# Nanobody replacements against a Pedobacter response regulator

The target was a response regulator from Pedobacter: MKLASQYKCVIIDDDDNGTELLKEYLRAVPKLSLLESFSDPSLAVRAIKNNQQVDFLFLDINMEISGLDIARILRDDVRFIVFVTGDPEHALDAFSVNADRYLVKPVSFQKFVKTVNELECQMTRTNC

Starting nanobody, numbered sequentially along the chain: EVQLVESGGGLVQAGGSLRLSCVASGIIASINQMAWYRQPPGNERDWVATILNSRINYADSVKGRFTVSRDNAKNTLYLQMNSLEPEDTATYYCWDVLNKIWGQGTLVTVSS

Modelled complex:
């Protein structure tokens, strides 16, 4: 019997290693479902704007088109924006685009789960 | 089809220890990507620990007290639980990440 709804996730990251780690993590959290991962941010923007049911966007910053710009474009199309990036120095910039979380690579599974649970708590208004 | 059977639960006093087992069976059964979850009475399932190939991760609430190990020859995942507290009372489940299969659970009750 299904006990909780699955949350829809999208990954935008042009680095194959980062993408594969996040996919592994998503598979290990029963309440999450990966809709699609994109290495091309332009394709991601088009796909997401045609689908209004994205709960978590995991987004790298350092891409050919900056993840900060992608976040600005998609802010209202996704529920949560979680930056996952190798560069700790963009945290203030992430704040300026109303990102919900900023995770520095490499991200541990513990940190990943904690982040998802905290954001889920905000969405469901469950006592955290 | 993969099937998971947990065992080793029971009643234990606070400060005690238990070892849980999760036996995976089926032609394609594997214990390389597995997780332990627990469901306290009246609550949702909470993450406890994960093995993802060579990476092992623990929830903050159990780190240092719980240890995951496996026996590949027996297709068995273990959860060694030490220094148990009443807050550890729950039904414990193993989860097969790749096949998306839950076990039936084993009840652990920790009394004061």
């Amino acid at each position: 019997m299904k006990l909780a709804s699955q949350y829809k996730c999208v990954i935008i990251d042009d680095d194959d290693n980062g993408t594969e780690l996040l996919k592994e993590y998503l598979r290990a959290v029963p309440k999450l479902s990966l809709l699609e991962s994109f290495s091309d941010p332009s394709l991601a923007v088009r796909a997401i704007k045609n689908n209004q049911q994205v709960d978590f966007l995991f987004l790298d910053i350092n891409m050919e088109i900056s993840g900060l710009d992608i976040a600005r474009i998609l802010r209202d199309d996704v529920r949560f924006i979680v930056f996952v990036t190798g560069d700790p120095e963009h945290a203030l910039d992430a704040f300026s685009v109303n990102a919900d979380r900023y995770l520095v690579k490499p991200v541990s599974f513990q940190k990943f789960v904690k982040t998802v649970n905290e954001l889920e708590c905000q969405m469901t208004r469950t006592n955290c | 089809e993969v099937q998971l059977v947990e065992s080793g639960g029971g009643l234990v006093q606070a400060g005690g220890s238990l070892r849980l087992s999760c036996v995976a069976s089926g032609i394609i059964a594997s214990i390389n990507q597995m997780a332990w979850y627990r469901q306290p009475p009246g609550n949702e399932r909470d993450w406890v620990a994960t093995i993802l190939n060579s990476r092992i991760n623990y929830a903050d609430s159990v780190k240092g007290r719980f240890t995951v190990s496996r026996d590949n020859a027996k297709n068995t995942l273990y959860l060694q639980m030490n220094s148990l507290e009443p807050e550890d009372t729950a039904t414990y489940y193993c989860w097969d990440v790749l096949n998306k299969i839950w076990g039936q659970g084993t009840l652990v009750t920790v009394s004061s």

All structures and changes in binding described here were computed, not measured.

## p.Trp95Phe

With p.Trp95Phe, predicted binding was about equal to that of the starting nanobody, which remained the parent sequence. Both rings at this CDR3 position rested against target Pro30, so the smaller one apparently sufficed to cover the proline.

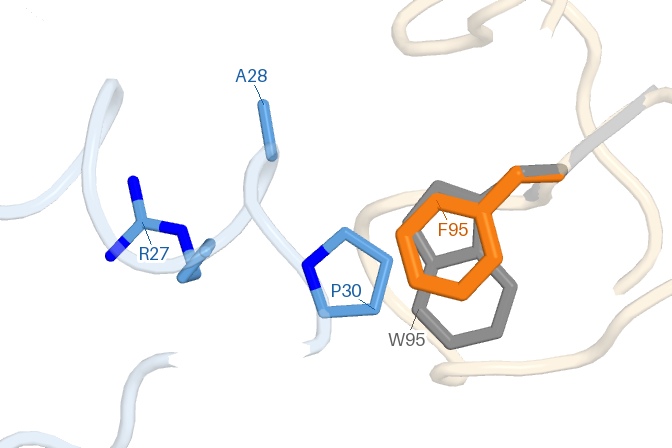
p.Trp95Phe beside target Arg27, Ala28 and Pro30, with the old side chain gray, the new one orange and target residues blue. The close-ups each come from a single predicted structure, whose polar contacts are dashed; some don't hold up in repeat predictions, and the text doesn't count them.

## p.Val97Thr

Grafting p.Val97Thr onto CDR3 greatly improved the modelled grip, and this mutant became the parent sequence. Threonine lay against target Arg27 and Ala28, as valine had. The gains came nearby: binder Trp95 added a hydrogen bond to the Arg27 backbone and contact with Ala28, while binder Leu98 reached Arg27. A similarly shaped but more polar side chain may have let the loop settle closer.

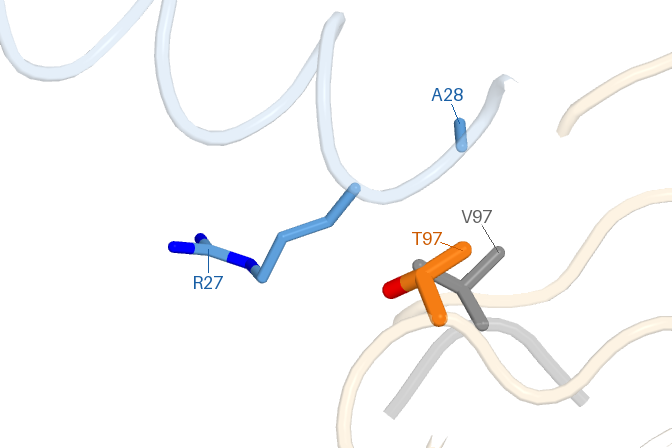
p.Val97Thr with target Arg27 and Ala28.

## p.Thr50Asp/p.Leu52Tyr/p.Arg55Lys

Edited by p.Thr50Asp/p.Leu52Tyr/p.Arg55Lys, the binder was expected to bind far less strongly. In the parent sequence, these CDR2 residues had respectively touched target Phe109, leaned on Tyr25 and formed a salt bridge with Glu24. The mutant could not be placed reliably, and this comparison could not apportion the blame.

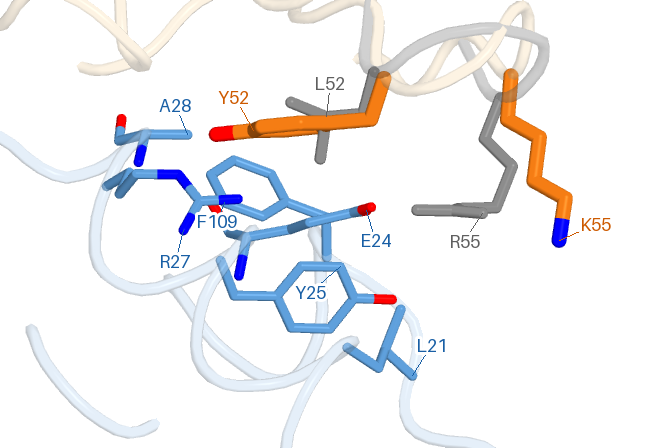
p.Leu52Tyr/p.Arg55Lys laid onto the earlier design's pose, with target Leu21, Glu24, Tyr25, Arg27, Ala28 and Phe109.

## p.Gln33Tyr

Carrying p.Gln33Tyr, the binder roughly matched the parent sequence in predicted strength, and the replacement was not kept. Gln33 in CDR1 had only grazed target Glu24 and Arg27, and tyrosine grazed just Glu24. Binder Leu98 also lost its contact with Arg27, at no evident cost.

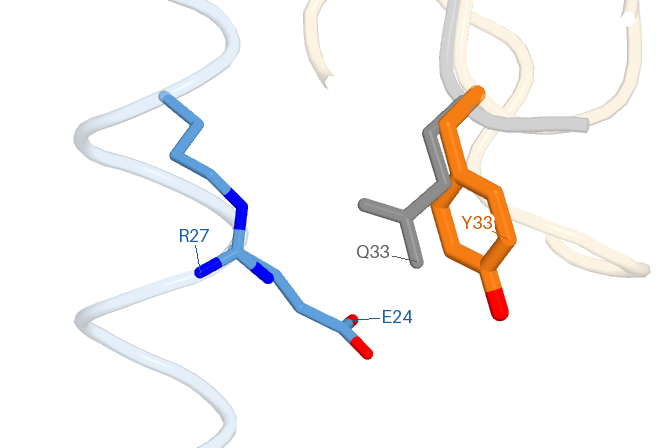
p.Gln33Tyr with target Glu24 and Arg27.

## p.Leu98His

The computed change for p.Leu98His was a large decrease in binding. Leucine in CDR3 had lain against target Arg27, whereas the histidine mutant had no dependable binding orientation. Since that contact had just appeared dispensable, the ring itself may have been the difficulty.

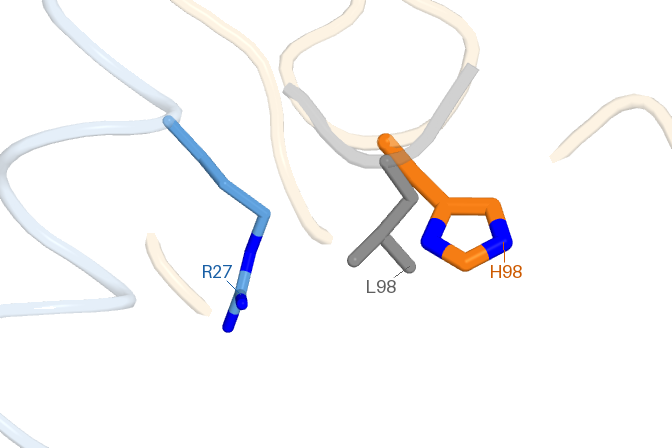
p.Leu98His with target Arg27.

## p.Thr50Gly

Predicted binding with p.Thr50Gly was far worse than that of the parent sequence. Threonine had met the ring of target Phe109, and without it no reliable complex emerged. Glycine has no side chain to offer the ring and may also have made CDR2 too flexible.

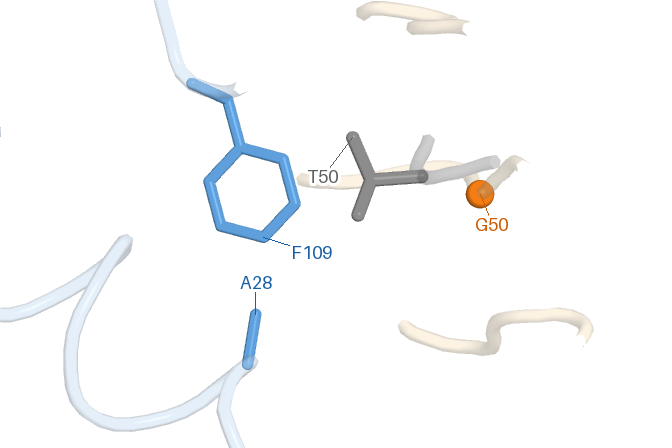
p.Thr50Gly with target Ala28 and Phe109.

## p.Leu52Tyr

Introducing p.Leu52Tyr alone greatly loosened the modelled grip. Leucine had fitted against target Tyr25, but the mutant's placement was uncertain, perhaps because a long, rigid ring suited that space poorly. This replacement could by itself have accounted for the earlier triple mutant's decline.

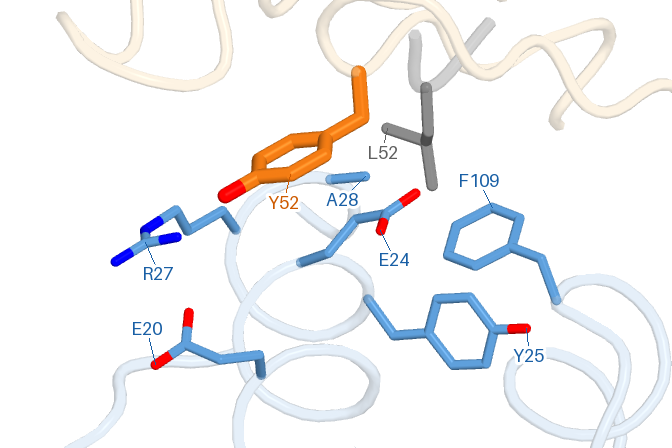
p.Leu52Tyr with target Glu20, Glu24, Tyr25, Arg27, Ala28 and Phe109.

## p.Tyr58Pro

With p.Tyr58Pro, the binder was expected to bind less strongly. Tyr58 in CDR2 had merely brushed target Gln110, and proline made no lasting contact. Binder Asp60 gained packing and a backbone hydrogen bond with Gln110, but binder Trp47 lost target Val113. Proline's constrained backbone may have shifted the neighbouring framework.

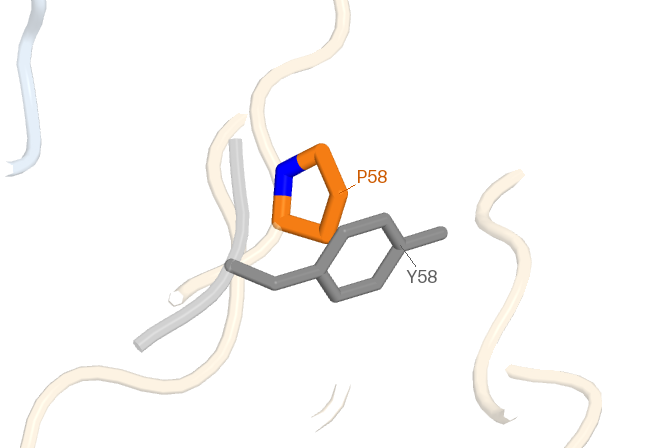
p.Tyr58Pro, with no target residue close enough to be drawn.

## p.Ala35Leu/p.Tyr58Met/p.Leu98Phe

Carrying p.Ala35Leu/p.Tyr58Met/p.Leu98Phe, the binder formed a far weaker predicted interaction than the parent sequence. Leu35 in CDR1 pressed against target Ala28 and Phe109, where alanine had only skimmed Ala28. Met58 brushed target Gln110 as tyrosine had, and Phe98 gave up leucine's contact with Arg27. Elsewhere, binder Leu52 reached target Phe109, and binder Asn53 hydrogen-bonded to Glu24. These mostly added contacts did not explain the decline, and no single replacement could be blamed.

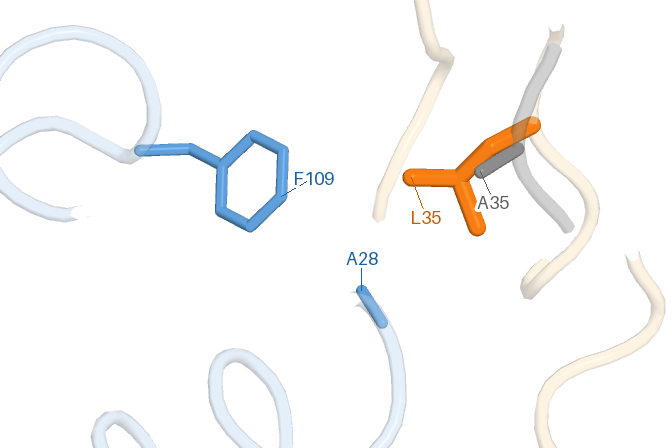
p.Ala35Leu with target Ala28 and Phe109.

## p.Leu52Val

For p.Leu52Val, the calculated change was a large drop in binding, with no trustworthy placement. Valine is hydrophobic like leucine, but shorter and branched nearer the backbone, so it may have failed to reproduce the fit against target Tyr25.

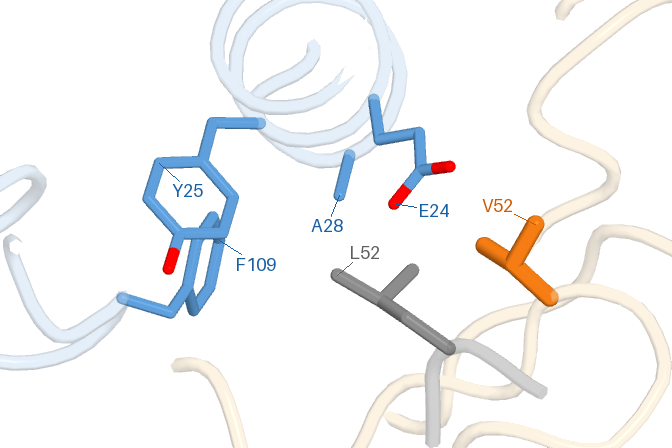
p.Leu52Val with target Glu24, Tyr25, Ala28 and Phe109.

## p.Thr50Ser/p.Leu52Ile/p.Tyr58Phe

Predicted binding with p.Thr50Ser/p.Leu52Ile/p.Tyr58Phe fell far below that of the parent sequence, and the complex was unresolved. These conservative replacements removed a methyl from the residue facing target Phe109, moved the branch facing Tyr25 and dropped a hydroxyl from the residue near Gln110. CDR2 seemed sensitive to shape, although their separate effects were unknown.

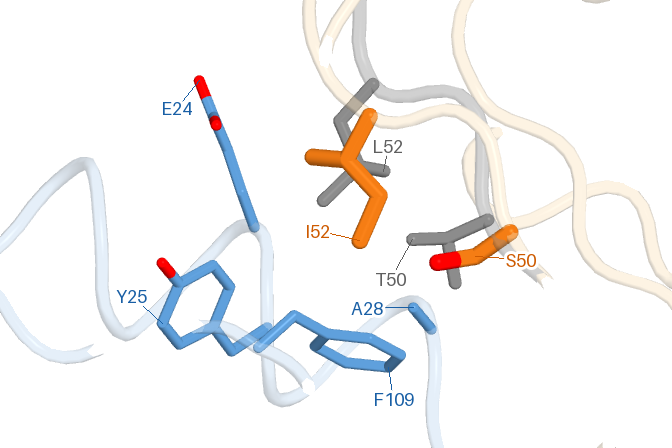
p.Thr50Ser/p.Leu52Ile with target Glu24, Tyr25, Ala28 and Phe109.

## p.Lys100Arg

Grafting p.Lys100Arg onto CDR3 improved the modelled grip, and this mutant became the parent sequence. Lysine had made no persistent contact, whereas arginine hydrogen-bonded to the backbone of target Pro30 and Leu32. The charge was unchanged, so the benefit probably came from the guanidinium group, whose spread of donors can bridge several backbone carbonyls.

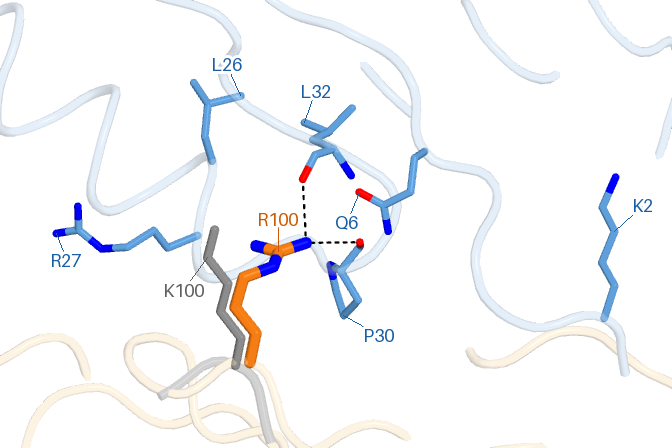
p.Lys100Arg with target Lys2, Gln6, Leu26, Arg27, Pro30 and Leu32.

## p.Leu52Glu

Edited by p.Leu52Glu, the binder was expected to bind far less strongly, and it found no convincing position on the target. The replacement exchanged leucine's hydrophobic contact with target Tyr25 for a carboxylate, which nearby target Glu24 may have repelled.

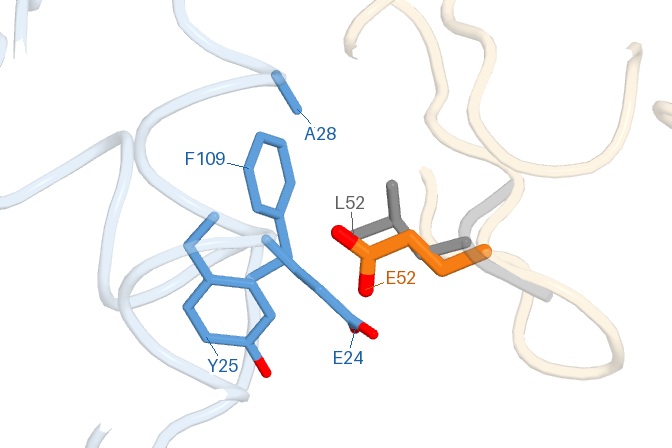
p.Leu52Glu laid onto the earlier design's pose, with target Glu24, Tyr25, Ala28 and Phe109.

## p.Leu52Val/p.Asn53Arg/p.Tyr58Phe

Carrying p.Leu52Val/p.Asn53Arg/p.Tyr58Phe, the binder had a far weaker computed interaction and no reliable placement. Leu52 had rested on target Tyr25, while Asn53 and Tyr58 had only skirted Glu24 and Gln110, respectively. Valine had already been damaging alone, so little could be learned about the other two replacements.

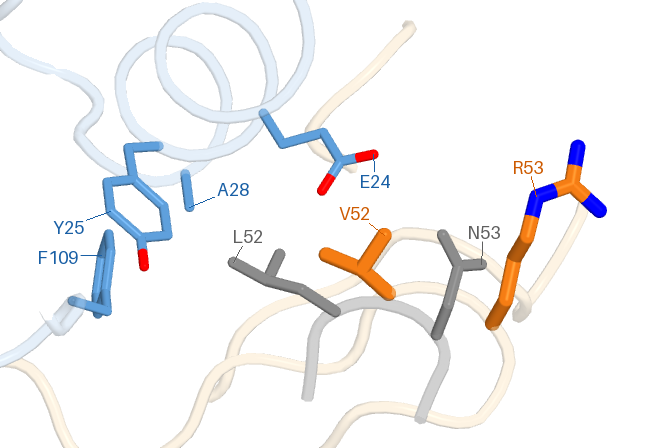
p.Leu52Val/p.Asn53Arg with target Glu24, Tyr25, Ala28 and Phe109.

## p.Leu98Glu

For p.Leu98Glu, the predicted change in binding was negligible, and the parent sequence was retained. Glutamate lost leucine's contact with target Arg27 and formed no stable salt bridge in exchange. Position 98 thus appeared to tolerate a flexible polar side chain without needing to touch the target.

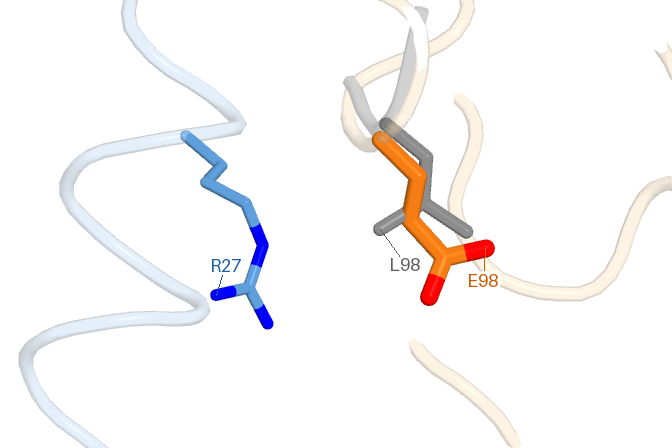
p.Leu98Glu with target Arg27.

## p.Asn57Phe/p.Trp95Phe/p.Leu98Gln

Predicted binding with p.Asn57Phe/p.Trp95Phe/p.Leu98Gln was better, and this mutant became the parent sequence. Phe57 in CDR2 met target Phe109 as asparagine had, now offering an aromatic surface. Phe95 kept tryptophan's contacts with target Ala28 and Pro30 but lacked its hydrogen bond to the Arg27 backbone. Gln98 and binder Thr97 no longer lay against Arg27.

Meanwhile, binder Arg100 gained contact with target Pro30 and hydrogen bonds to the Leu26 and Arg27 backbone. No one replacement could be credited: p.Trp95Phe had been neutral in the starting nanobody, and the other two were never tried alone.

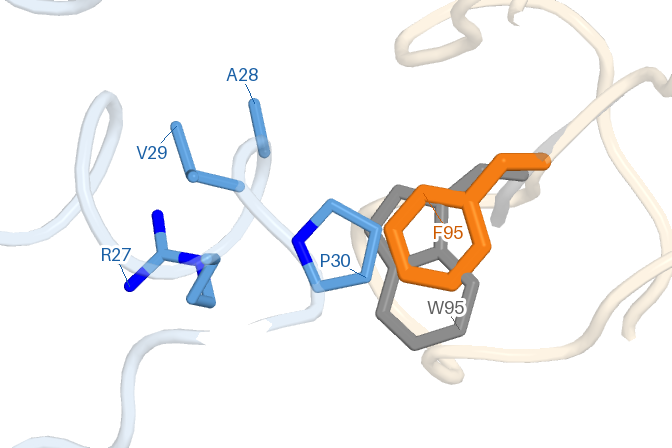
p.Trp95Phe with target Arg27, Ala28, Val29 and Pro30.

## p.Leu52Gln

Introducing p.Leu52Gln loosened the modelled grip, so it was not kept. Leucine had lain against target Glu24 and Tyr25. Glutamine retained the Tyr25 contact and hydrogen-bonded to the Glu24 backbone, but binder Gln33 lost the hydrogen bond it had by then made to Glu24. The neutral amide apparently fitted, though less well than leucine's hydrophobic end.

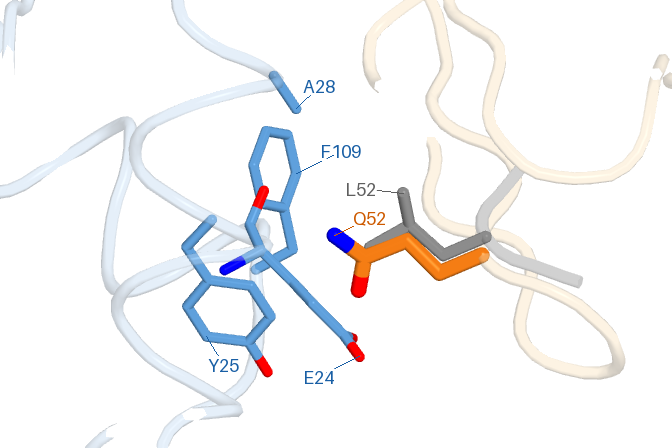
p.Leu52Gln with target Glu24, Tyr25, Ala28 and Phe109.

## What the predictions favored for this target

The best design carried p.Asn57Phe/p.Trp95Phe/p.Val97Thr/p.Leu98Gln/p.Lys100Arg. It had a confidently modelled interface and far better predicted binding than the starting nanobody.

Final sequence: EVQLVESGGGLVQAGGSLRLSCVASGIIASINQMAWYRQPPGNERDWVATILNSRIFYADSVKGRFTVSRDNAKNTLYLQMNSLEPEDTATYYCFDTQNRIWGQGTLVTVSS

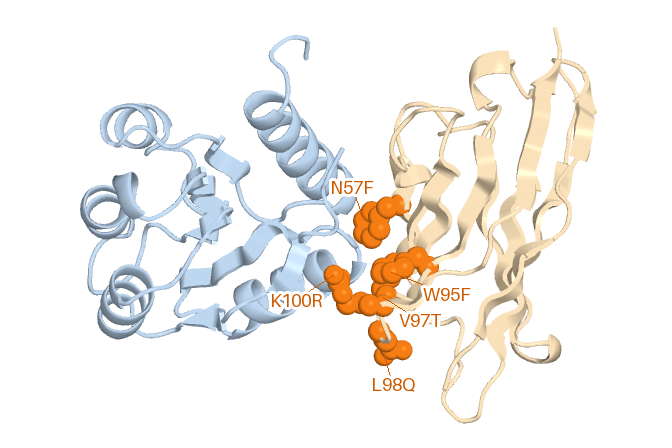
The final complex, with the target pale blue, the binder pale orange and side chains that differ from the start as orange spheres.

In CDR3, the predictions favored the small, polar Thr97 against target Ala28, and Arg100 donating hydrogen bonds to the backbone of target Leu26, Arg27, Pro30 and Leu32. Either tryptophan or phenylalanine at binder position 95 covered target Pro30, alongside framework Tyr37 and Trp102. Tyr37 also hydrogen-bonded to the target's Ala28 backbone.

On the target's helices, they favored close hydrophobic fits: binder Leu52 against Glu24 and Tyr25, and binder Thr50 against Phe109. Binder Phe57, supported only as part of a combination, also met Phe109, as did framework Trp47, which extended to target Gln110 and Val113. Target Glu24 took a salt bridge from binder Arg55 and a hydrogen bond from binder Gln33, though position 33 also tolerated tyrosine. Binder Glu44 remained near the like-charged target Glu120, a pairing left untested.

The predictions argued against replacing binder Leu52, since larger, smaller, charged and polar alternatives all fared worse, and against glycine at 50 or proline at 58. At position 98, they accepted leucine or flexible polar side chains but disfavored histidine, and possibly rings in general.